# Mutating a nanobody against a putative quinol monooxygenase

The target is a putative quinol monooxygenase from Pseudomonas putida.

Target sequence: MHTPATSTVEVTLCTGQCARILPHLHAIAQHARSVSGCIDCTVLQSSADPDVWVISSRWRSESALLHYFEHAPESVFSQLLDSGAIGSLSFTRFVPVEPPSPLQTLPQRCHP

Starting nanobody, numbered sequentially along the chain: EVQLVESGGGLVQAGGSLRLSCVASGITLKGNLLAWYRQPPGNERDWVATIYRSRTLYADSVKGRFTVSRDNAKNTLYLQMNSLEPEDTATYYCWDMRSNIWGQGTLVTVSS

Here is the predicted structure of the unmutated complex.
């Protein structure tokens, strides 16, 4: 039984760099999708700040995720990492949350 | 058991230097993606620096002043902080991708 894993990488670009960097973000996502154990990899832009981007990847297992980050060729990331366009970089890992029991579903959400 | 223990924080005058250490046990740091973050008093945790294989990356606010490095023989991640400013006052945390855990942090206070 495998536990899927999710990773997000939040990249805040320096002002005016989006058009130049976007193809490199998509190339990273395309490479991740080609790797065994990757379920999906998506490039997202913040609706509030056009310089904030997220690469979200989902993996069949935690070990597949870790193996990818430890062994992917440096050429995959070099255009982004050597670009000088990164103002901020943040990594986050997530685990799935099991759905609630079908007998006990009372969905109430905080509405800020 | 996996542990990350930060140390080397303290009170330092503006313009001074500190070297932070993060000692890992229970896992090896070699080949891992490792990062330093900091949390200023009353604020969110911010990214400071990342070391990934042969590459180092820095937040704009610390570029040229801070240096991240790794000693694989000692299983230790370092942050050399030079030309410290009062804005660098924060609790500093190390994080590593493999374990996805944080240490308790080490407090750095920079006085004018």
């Amino acid at each position: 039984m495998h536990t899927p894993a999710t990773s997000t990488v939040e990249v805040t670009l320096c002002t005016g760099q989006c058009a130049r960097i976007l193809p490199h973000l998509h190339a990273i996502a395309q490479h991740a999708r080609s790797v065994s154990g990757c379920i999906d990899c998506t490039v997202l832009q913040s609706s509030a700040d056009p310089d904030v981007w997220v690469i979200s990847s989902r993996w069949r297992s935690e070990s597949a995720l870790l193996h990818y980050f430890e062994h992917a060729p440096e050429s995959v990331f070099s255009q982004l990492l050597d670009s000088g366009a990164i103002g901020s970089l943040s990594f986050t890992r997530f685990v799935p949350v099991e759905p609630p029991s079908p007998l006990q579903t009372l969905p109430q959400r905080c509405h800020p | 058991e996996v542990q990350l223990v930060e140390s080397g924080g303290g009170l330092v005058q503006a313009g001074g230097s500190l070297r932070l250490s993060c000692v890992a046990s229970g896992i090896t740091l070699k080949g891992n993606l490792l990062a330093w973050y900091r949390q200023p008093p009353g604020n969110e945790r911010d990214w400071v620096a990342t070391i990934y294989r042969s590459r180092t990356l820095y937040a704009d606010s610390v570029k040229g002043r801070f240096t991240v490095s790794r000693d694989n023989a000692k299983n230790t991640l370092y942050l050399q902080m030079n030309s410290l400013e009062p804005e660098d006052t924060a609790t500093y945390y190390c994080w590593d991708m493999r374990s996805n855990i944080w240490g308790q942090g080490t407090l750095v206070t920079v006085s004018s």

Every structure and binding outcome here is a computed prediction, and nothing has been measured.

## Round 1: methionine 97 to phenylalanine

With phenylalanine at this position in the nanobody's CDR3 loop, predicted affinity is essentially unchanged. Met97 rests against the target's Phe69, Phe91 and Arg93, and its backbone hydrogen bonds to Arg93. The ring keeps that bond and reaches Leu65 and Leu66 but gives up Phe91, apparently an even trade of hydrophobic contacts. The starting design remains the baseline.

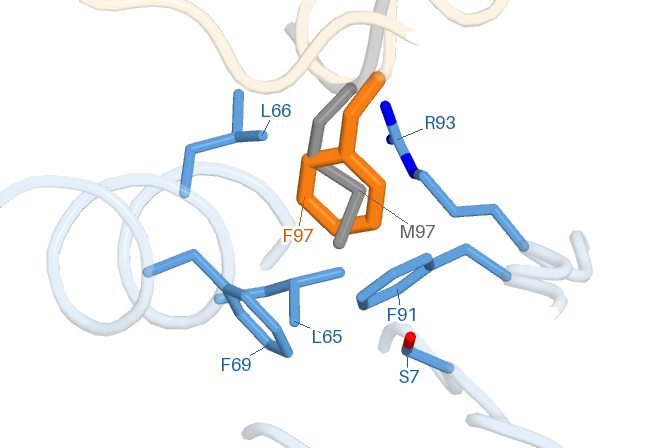
Methionine 97 to phenylalanine, with the old side chain in gray, the new one in orange, and target residues including Leu65, Phe69 and Phe91 in blue. In every panel, a dashed line is a polar contact in that particular model; the discussion ignores those that don't recur across predictions.

## Round 2: tryptophan 95 to tyrosine

Predicted binding is weaker with this CDR3 mutation. Trp95 lies against the target's Phe91, whereas the tyrosine variant cannot be placed reliably on the target. A smaller, more polar ring may cover that hydrophobic side chain less well. Tryptophan stays.

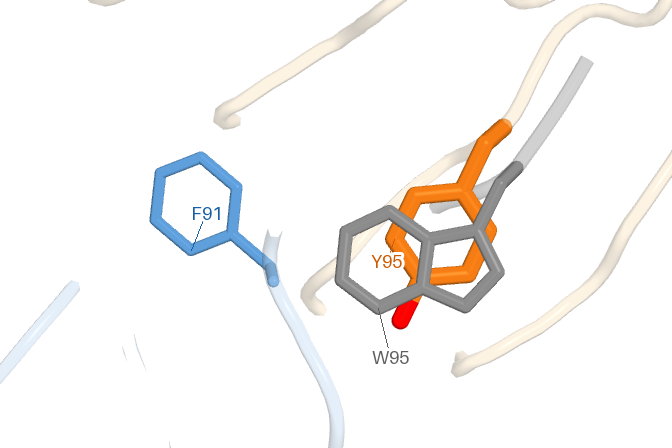
Tryptophan 95 to tyrosine, beside the target's Phe91.

## Round 3: arginine 53 to lysine, serine 54 to tryptophan, serine 99 to lysine

Together, these mutations sharply decrease predicted affinity. In the baseline's CDR2, Arg53 hydrogen bonds to the target's backbone at Phe69, Glu70 and Ala72, and Ser54 hydrogen bonds to Glu74. Ser99, in CDR3, only grazes the target's Arg93.

The variant has no dependable binding pose. Lost hydrogen bonds, crowding by tryptophan or a positive charge near Arg93 could each contribute. None of the three is kept.

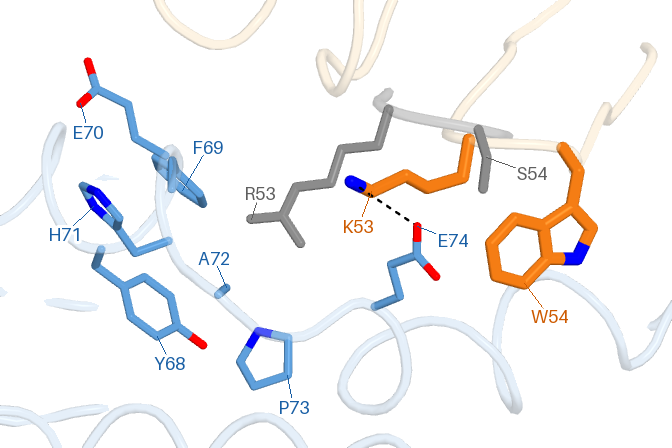
Arginine 53 to lysine and serine 54 to tryptophan, with target residues Tyr68 through Glu74.

## Round 4: tyrosine 58 to histidine, methionine 97 to phenylalanine, asparagine 100 to aspartate

Predicted affinity increases, and this trio becomes the baseline. The nanobody's Phe97 now reaches the target's Leu65 and Leu66 while retaining Phe69, Phe91 and Arg93. Asp100 sits against Arg93, as asparagine did. Its negative charge may suit that neighbor, although no salt bridge appears. Position 58, in CDR2, makes no consistent target contact with either side chain.

Phe97 alone made no clear difference in round 1, so the gain probably involves the other mutations or the combination.

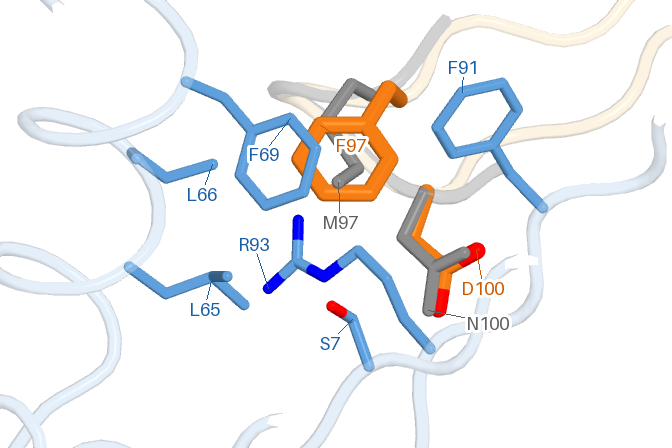
Methionine 97 to phenylalanine and asparagine 100 to aspartate, with target residues including Leu66, Phe91 and Arg93.

## Round 5: leucine 33 to tryptophan

Tryptophan at this CDR1 position makes predicted binding stronger. Leu33 touches only the target's Phe91. Trp33 spans Phe69, Phe77, Leu81 and Phe91 and adds a hydrogen bond to the Phe69 backbone. Elsewhere on the nanobody, Arg53 loses its own bond to that backbone, and Thr50 gains contact with the target's Leu89.

Tryptophan plausibly fits because it pairs a broad hydrophobic face with a ring NH that can donate a hydrogen bond. It joins the baseline.

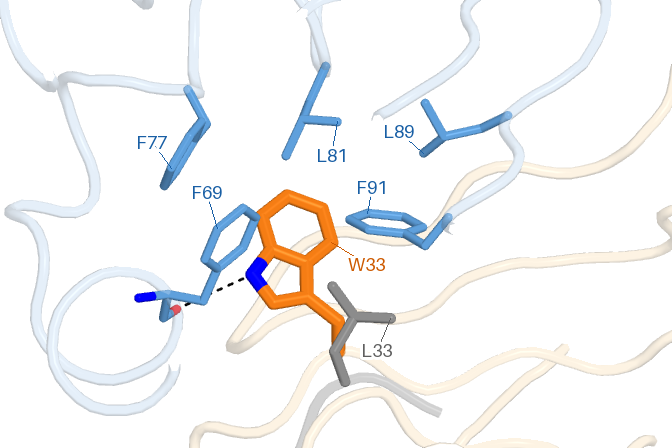
Leucine 33 to tryptophan, among the target's Phe69, Phe77, Leu81, Leu89 and Phe91.

## Round 6: tryptophan 33 to valine, arginine 55 to lysine, arginine 98 to histidine

This combination is expected to hurt binding badly. Val33 reaches only the target's Phe91 and lacks tryptophan's hydrogen bond. In CDR2, Arg55 forms salt bridges with the target's Glu74 and Asp82, but lysine keeps only the one to Asp82. In CDR3, His98 loses arginine's salt bridge to the target's Glu70.

Hydrophobic coverage and charge pairing shrink together, so the blame cannot be divided. The baseline stands.

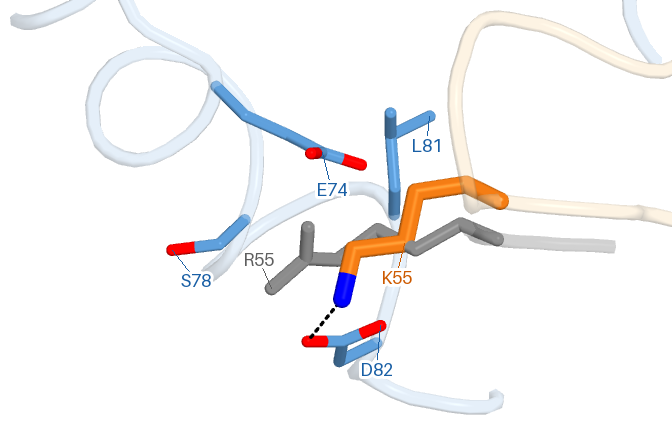
Arginine 55 to lysine, with the target's Glu74, Ser78, Leu81 and Asp82.

## Round 7: phenylalanine 97 to lysine

Predicted affinity decreases steeply with this single mutation. The baseline's Phe97 nestles among the target's Ser7, Leu65, Leu66, Phe69, Phe91 and Arg93. With lysine, the modelled complex becomes uncertain. The likely problem is a positive charge in a largely hydrophobic site already bordered by an arginine. Phe97 is retained.

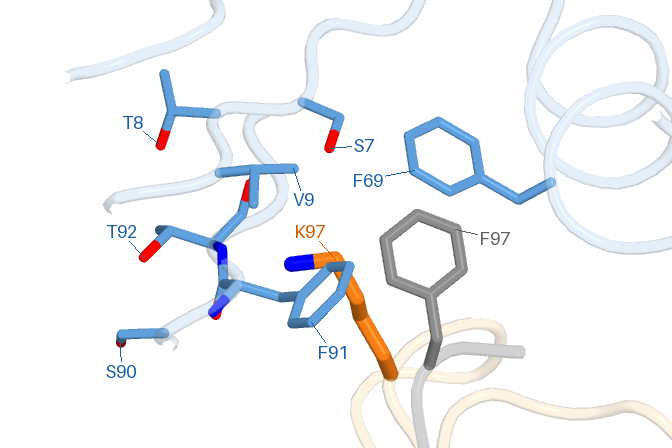
Phenylalanine 97 to lysine, laid onto the earlier design's pose, with target residues including Ser7, Phe69 and Phe91.

## Round 8: glycine 31 to asparagine, tryptophan 33 to phenylalanine, tyrosine 52 to proline

Predicted binding is far weaker for this set. In the baseline, CDR1's Gly31 brushes the target's Glu70, Trp33 covers the hydrophobic patch around Phe69, and CDR2's Tyr52 leans on Phe77.

No trustworthy pose emerges for the variant, so explanations are tentative. Phenylalanine cannot supply tryptophan's hydrogen bond, and introducing proline or replacing glycine can distort a loop. All three mutations are dropped.

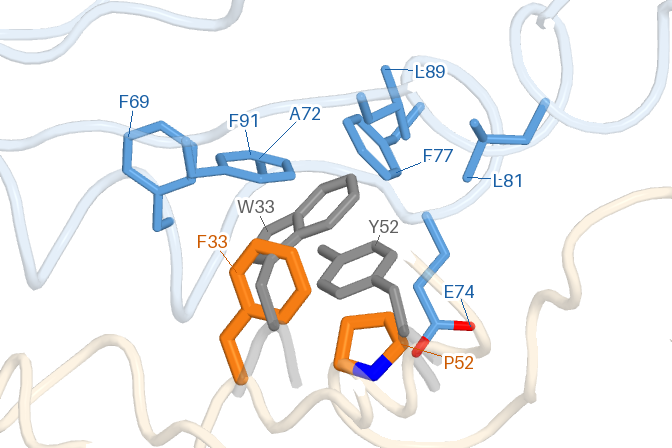
Tryptophan 33 to phenylalanine and tyrosine 52 to proline, with target residues including Phe69, Phe77 and Leu81.

## Round 9: asparagine 32 to arginine, tyrosine 52 to tryptophan, phenylalanine 97 to tyrosine

These mutations decrease predicted affinity. In CDR1, Asn32 skims the target's Glu70, but arginine finds no lasting partner. Trp52 adds the target's Glu74 and Leu81 to the existing Phe77 contact. Tyr97 loses touch with the target's Ser7 and Leu65, and the nanobody's Asp100 slips off Arg93.

The losses around CDR3 may outweigh the extra packing in CDR2. The baseline is unchanged.

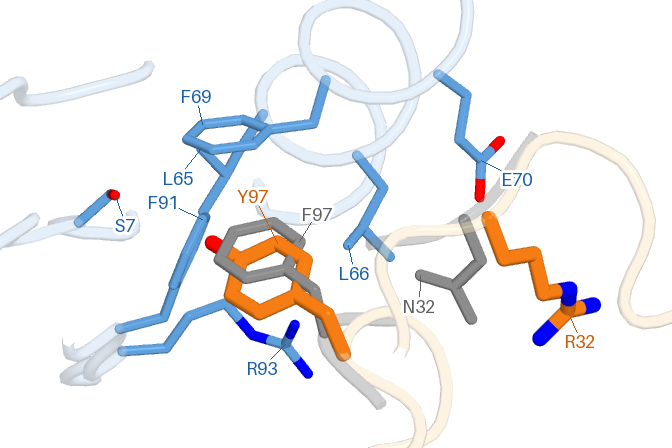
Phenylalanine 97 to tyrosine and asparagine 32 to arginine, with target residues including Leu65, Phe69 and Glu70.

## Round 10: serine 54 to alanine, phenylalanine 97 to tyrosine, arginine 98 to histidine

The result is much weaker predicted binding. Ala54, like serine in this baseline, hardly meets the target's Glu74. Tyr97 hydrogen bonds to the target's Ser7 but leaves Leu65 and Leu66, while His98 gives up the Glu70 salt bridge. Both lose their backbone hydrogen bonds to Arg93, and the nanobody's Trp33 loses its bond to Phe69.

One new hydrogen bond seems poor compensation for a loosened CDR3, and the set is discarded.

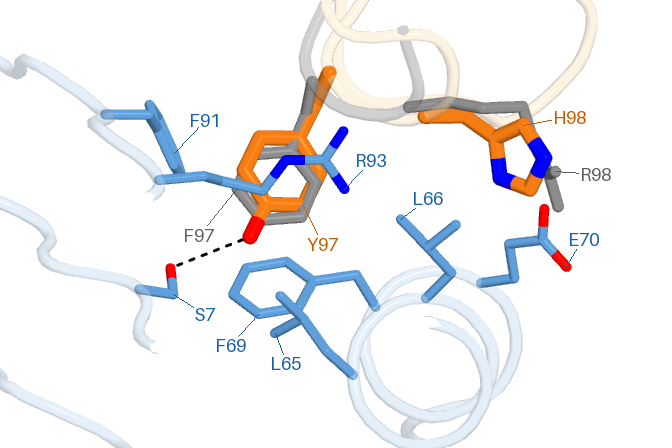
Phenylalanine 97 to tyrosine and arginine 98 to histidine, with target residues including Ser7, Glu70 and Arg93.

## Round 11: alanine 59 to aspartate

Aspartate at this CDR2 position is expected to hurt binding. Both side chains make only glancing contact with the target's Gly87, so the contacts do not explain the result. An unpaired charge at the rim of the interface is one possible cost. Alanine stays.

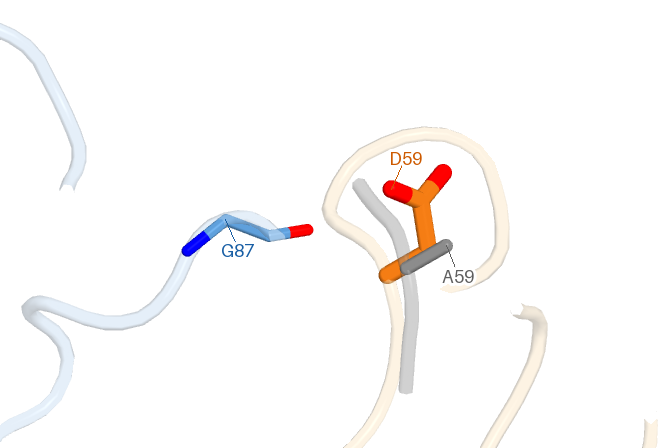
Alanine 59 to aspartate, near the target's Gly87.

## Round 12: glycine 31 to leucine, phenylalanine 97 to tryptophan, aspartate 100 to asparagine

Predicted affinity decreases greatly. Leu31 has no stable target contact, and Asn100 largely withdraws from the target's Arg93. Trp97 keeps phenylalanine's partners except Ser7. Elsewhere, the nanobody's Tyr52 picks up the target's Leu81, but Trp33 loses its hydrogen bond to Phe69.

The larger ring at 97 might disturb the fit, though the altered CDR1 or the lost negative charge could matter as much. Nothing is carried forward.

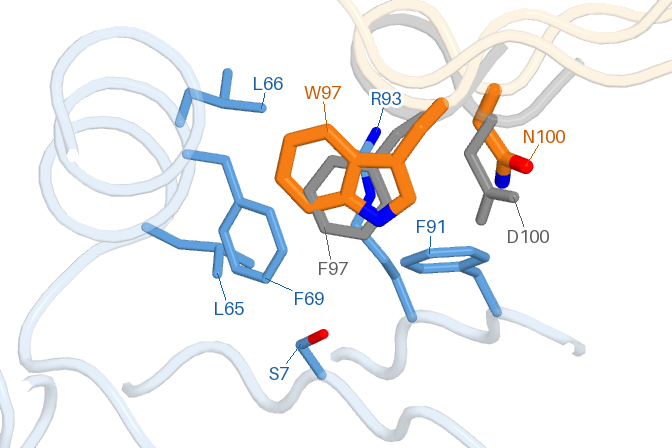
Phenylalanine 97 to tryptophan and aspartate 100 to asparagine, with target residues including Phe69, Phe91 and Arg93.

## Round 13: serine 54 to arginine

Predicted binding holds about level with arginine here. Where the nanobody's Ser54 scarcely reaches the target's Glu74, Arg54 forms a salt bridge. That may add little because the baseline already pairs Arg55 with Glu74, and exposed salt bridges compete with water. The baseline keeps serine.

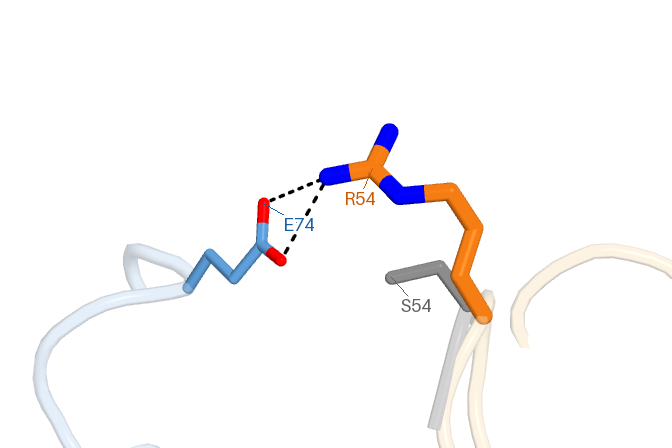
Serine 54 to arginine, next to the target's Glu74.

## Round 14: tryptophan 33 to isoleucine, threonine 50 to tyrosine, phenylalanine 97 to tryptophan

This trio is expected to hurt binding substantially. Ile33 retains the target's Phe69 and Phe91 but loses Phe77, Leu81 and the hydrogen bond. In CDR2, Tyr50 keeps threonine's contact with the target's Leu89, bonds to its backbone and reaches Phe91. Trp97 again lacks the contact with the target's Ser7.

Neighboring contacts reshuffle too, with the nanobody's Trp47 leaving Leu89 and Leu57 moving from Leu81 to Leu89. The gains apparently cannot offset the combined losses, and the baseline holds.

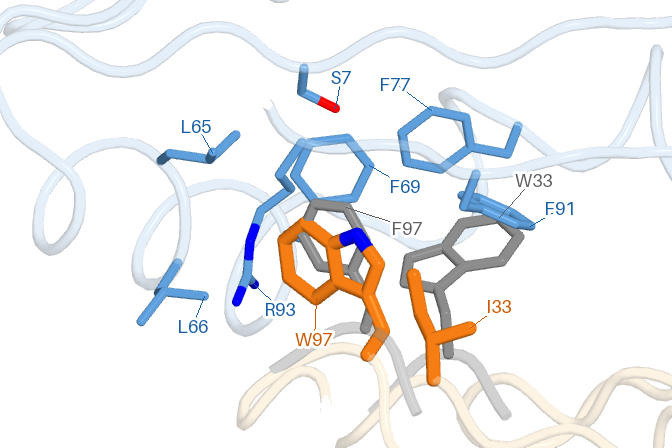
Phenylalanine 97 to tryptophan and tryptophan 33 to isoleucine, with target residues including Phe69, Phe77 and Phe91.

## Round 15: glycine 31 to histidine, tyrosine 52 to glutamine, serine 99 to tryptophan

Predicted binding comes out considerably weaker. His31 gains contact with the target's His71, while Trp99, like serine, stays at the fringe of Arg93. Gln52 trades tyrosine's packing against the target's Phe77 for a hydrogen bond to the Glu70 backbone.

The nanobody's Arg53 loses its own bond to that backbone, and Arg55 loses packing against the target's Ser78 and Asp82. This suggests a less well seated CDR2. These mutations are set aside.

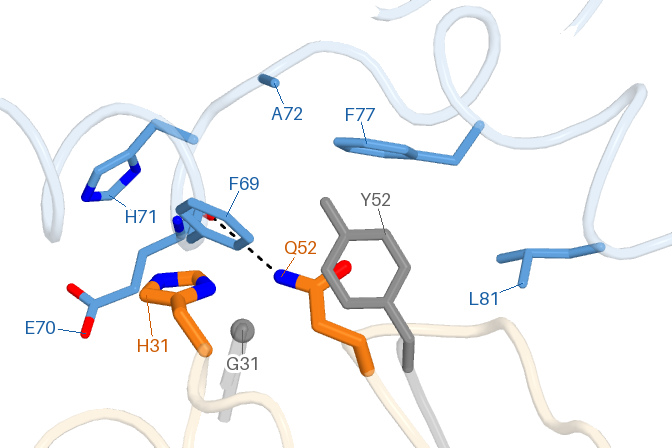
Tyrosine 52 to glutamine and glycine 31 to histidine, with target residues including Glu70, His71 and Phe77.

## Round 16: tryptophan 33 to leucine, tyrosine 52 to tryptophan, arginine 53 to lysine

With these three mutations, predicted affinity decreases. Leu33 touches only the target's Phe69 and Phe91. Trp52 partly fills in, bonding to the Phe69 backbone and contacting Ala72, Glu74, Phe77 and Leu81. Lys53 preserves arginine's hydrogen bonds to the target's backbone at Glu70 and Ala72.

However, the nanobody's Trp47, Thr50 and Arg55 each lose some packing. Tryptophan at 52 does not seem to replace tryptophan at 33 in this combination, and the baseline remains.

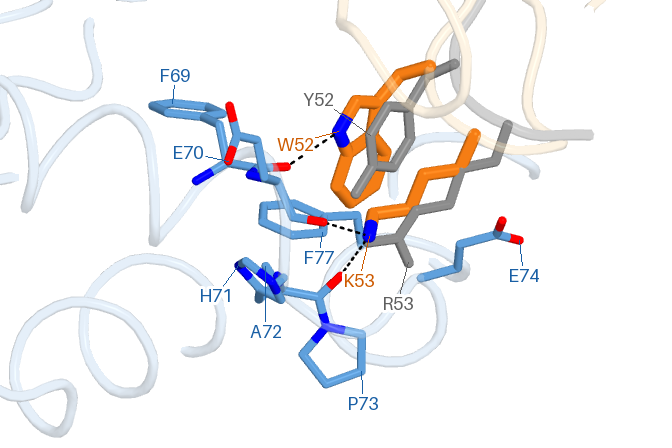
Tyrosine 52 to tryptophan and arginine 53 to lysine, with target residues including Phe69, Glu74 and Phe77.

## The resulting design

The best design overall comes from round 5. It carries leucine 33 to tryptophan, tyrosine 58 to histidine, methionine 97 to phenylalanine and asparagine 100 to aspartate. Its interface is modelled with confidence, and its predicted binding is far stronger than the starting nanobody's.

Final sequence: EVQLVESGGGLVQAGGSLRLSCVASGITLKGNWLAWYRQPPGNERDWVATIYRSRTLHADSVKGRFTVSRDNAKNTLYLQMNSLEPEDTATYYCWDFRSDIWGQGTLVTVSS

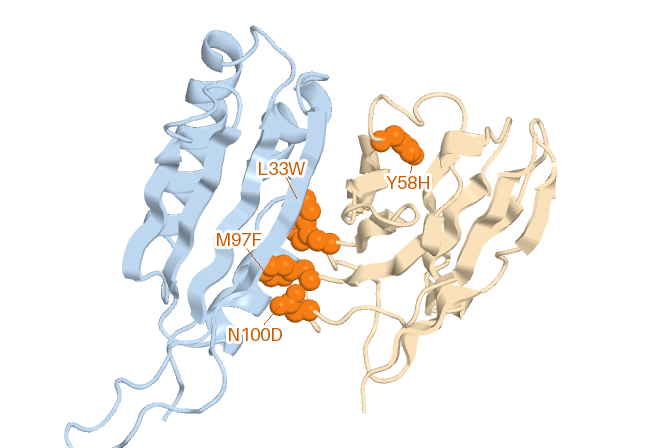
The whole final complex, with the target in pale blue, the nanobody in pale orange and side chains that differ from the start as orange spheres.

## What this target wants from a binder

The predictions favor aromatic coverage of the target's hydrophobic patch. The clearest case is the nanobody's Trp33, which spans Phe69, Phe77, Leu81 and Phe91 and bonds to the backbone. Trp95 covers Phe91, while position 97 suits a hydrophobic side chain such as phenylalanine or methionine. Trp47, Thr50, Tyr52 and Leu57 extend the packing.

Around that patch, the predictions favor keeping the nanobody's Arg55 paired with the target's Glu74 and Asp82, and Arg98 with Glu70. The nanobody's Arg53 bonds to the target's backbone, and positions 97 and 98 use their own backbones to hold Arg93, with Asp100 alongside. Support for these polar choices is less direct, since they changed only in groups.

The single mutations to avoid are lysine at 97, tyrosine at 95 and aspartate at 59. Combinations that shrink Trp33, replace Gly31 or put tyrosine or tryptophan at 97 also have weaker predicted binding. An extra salt bridge from position 54 brings no clear predicted gain.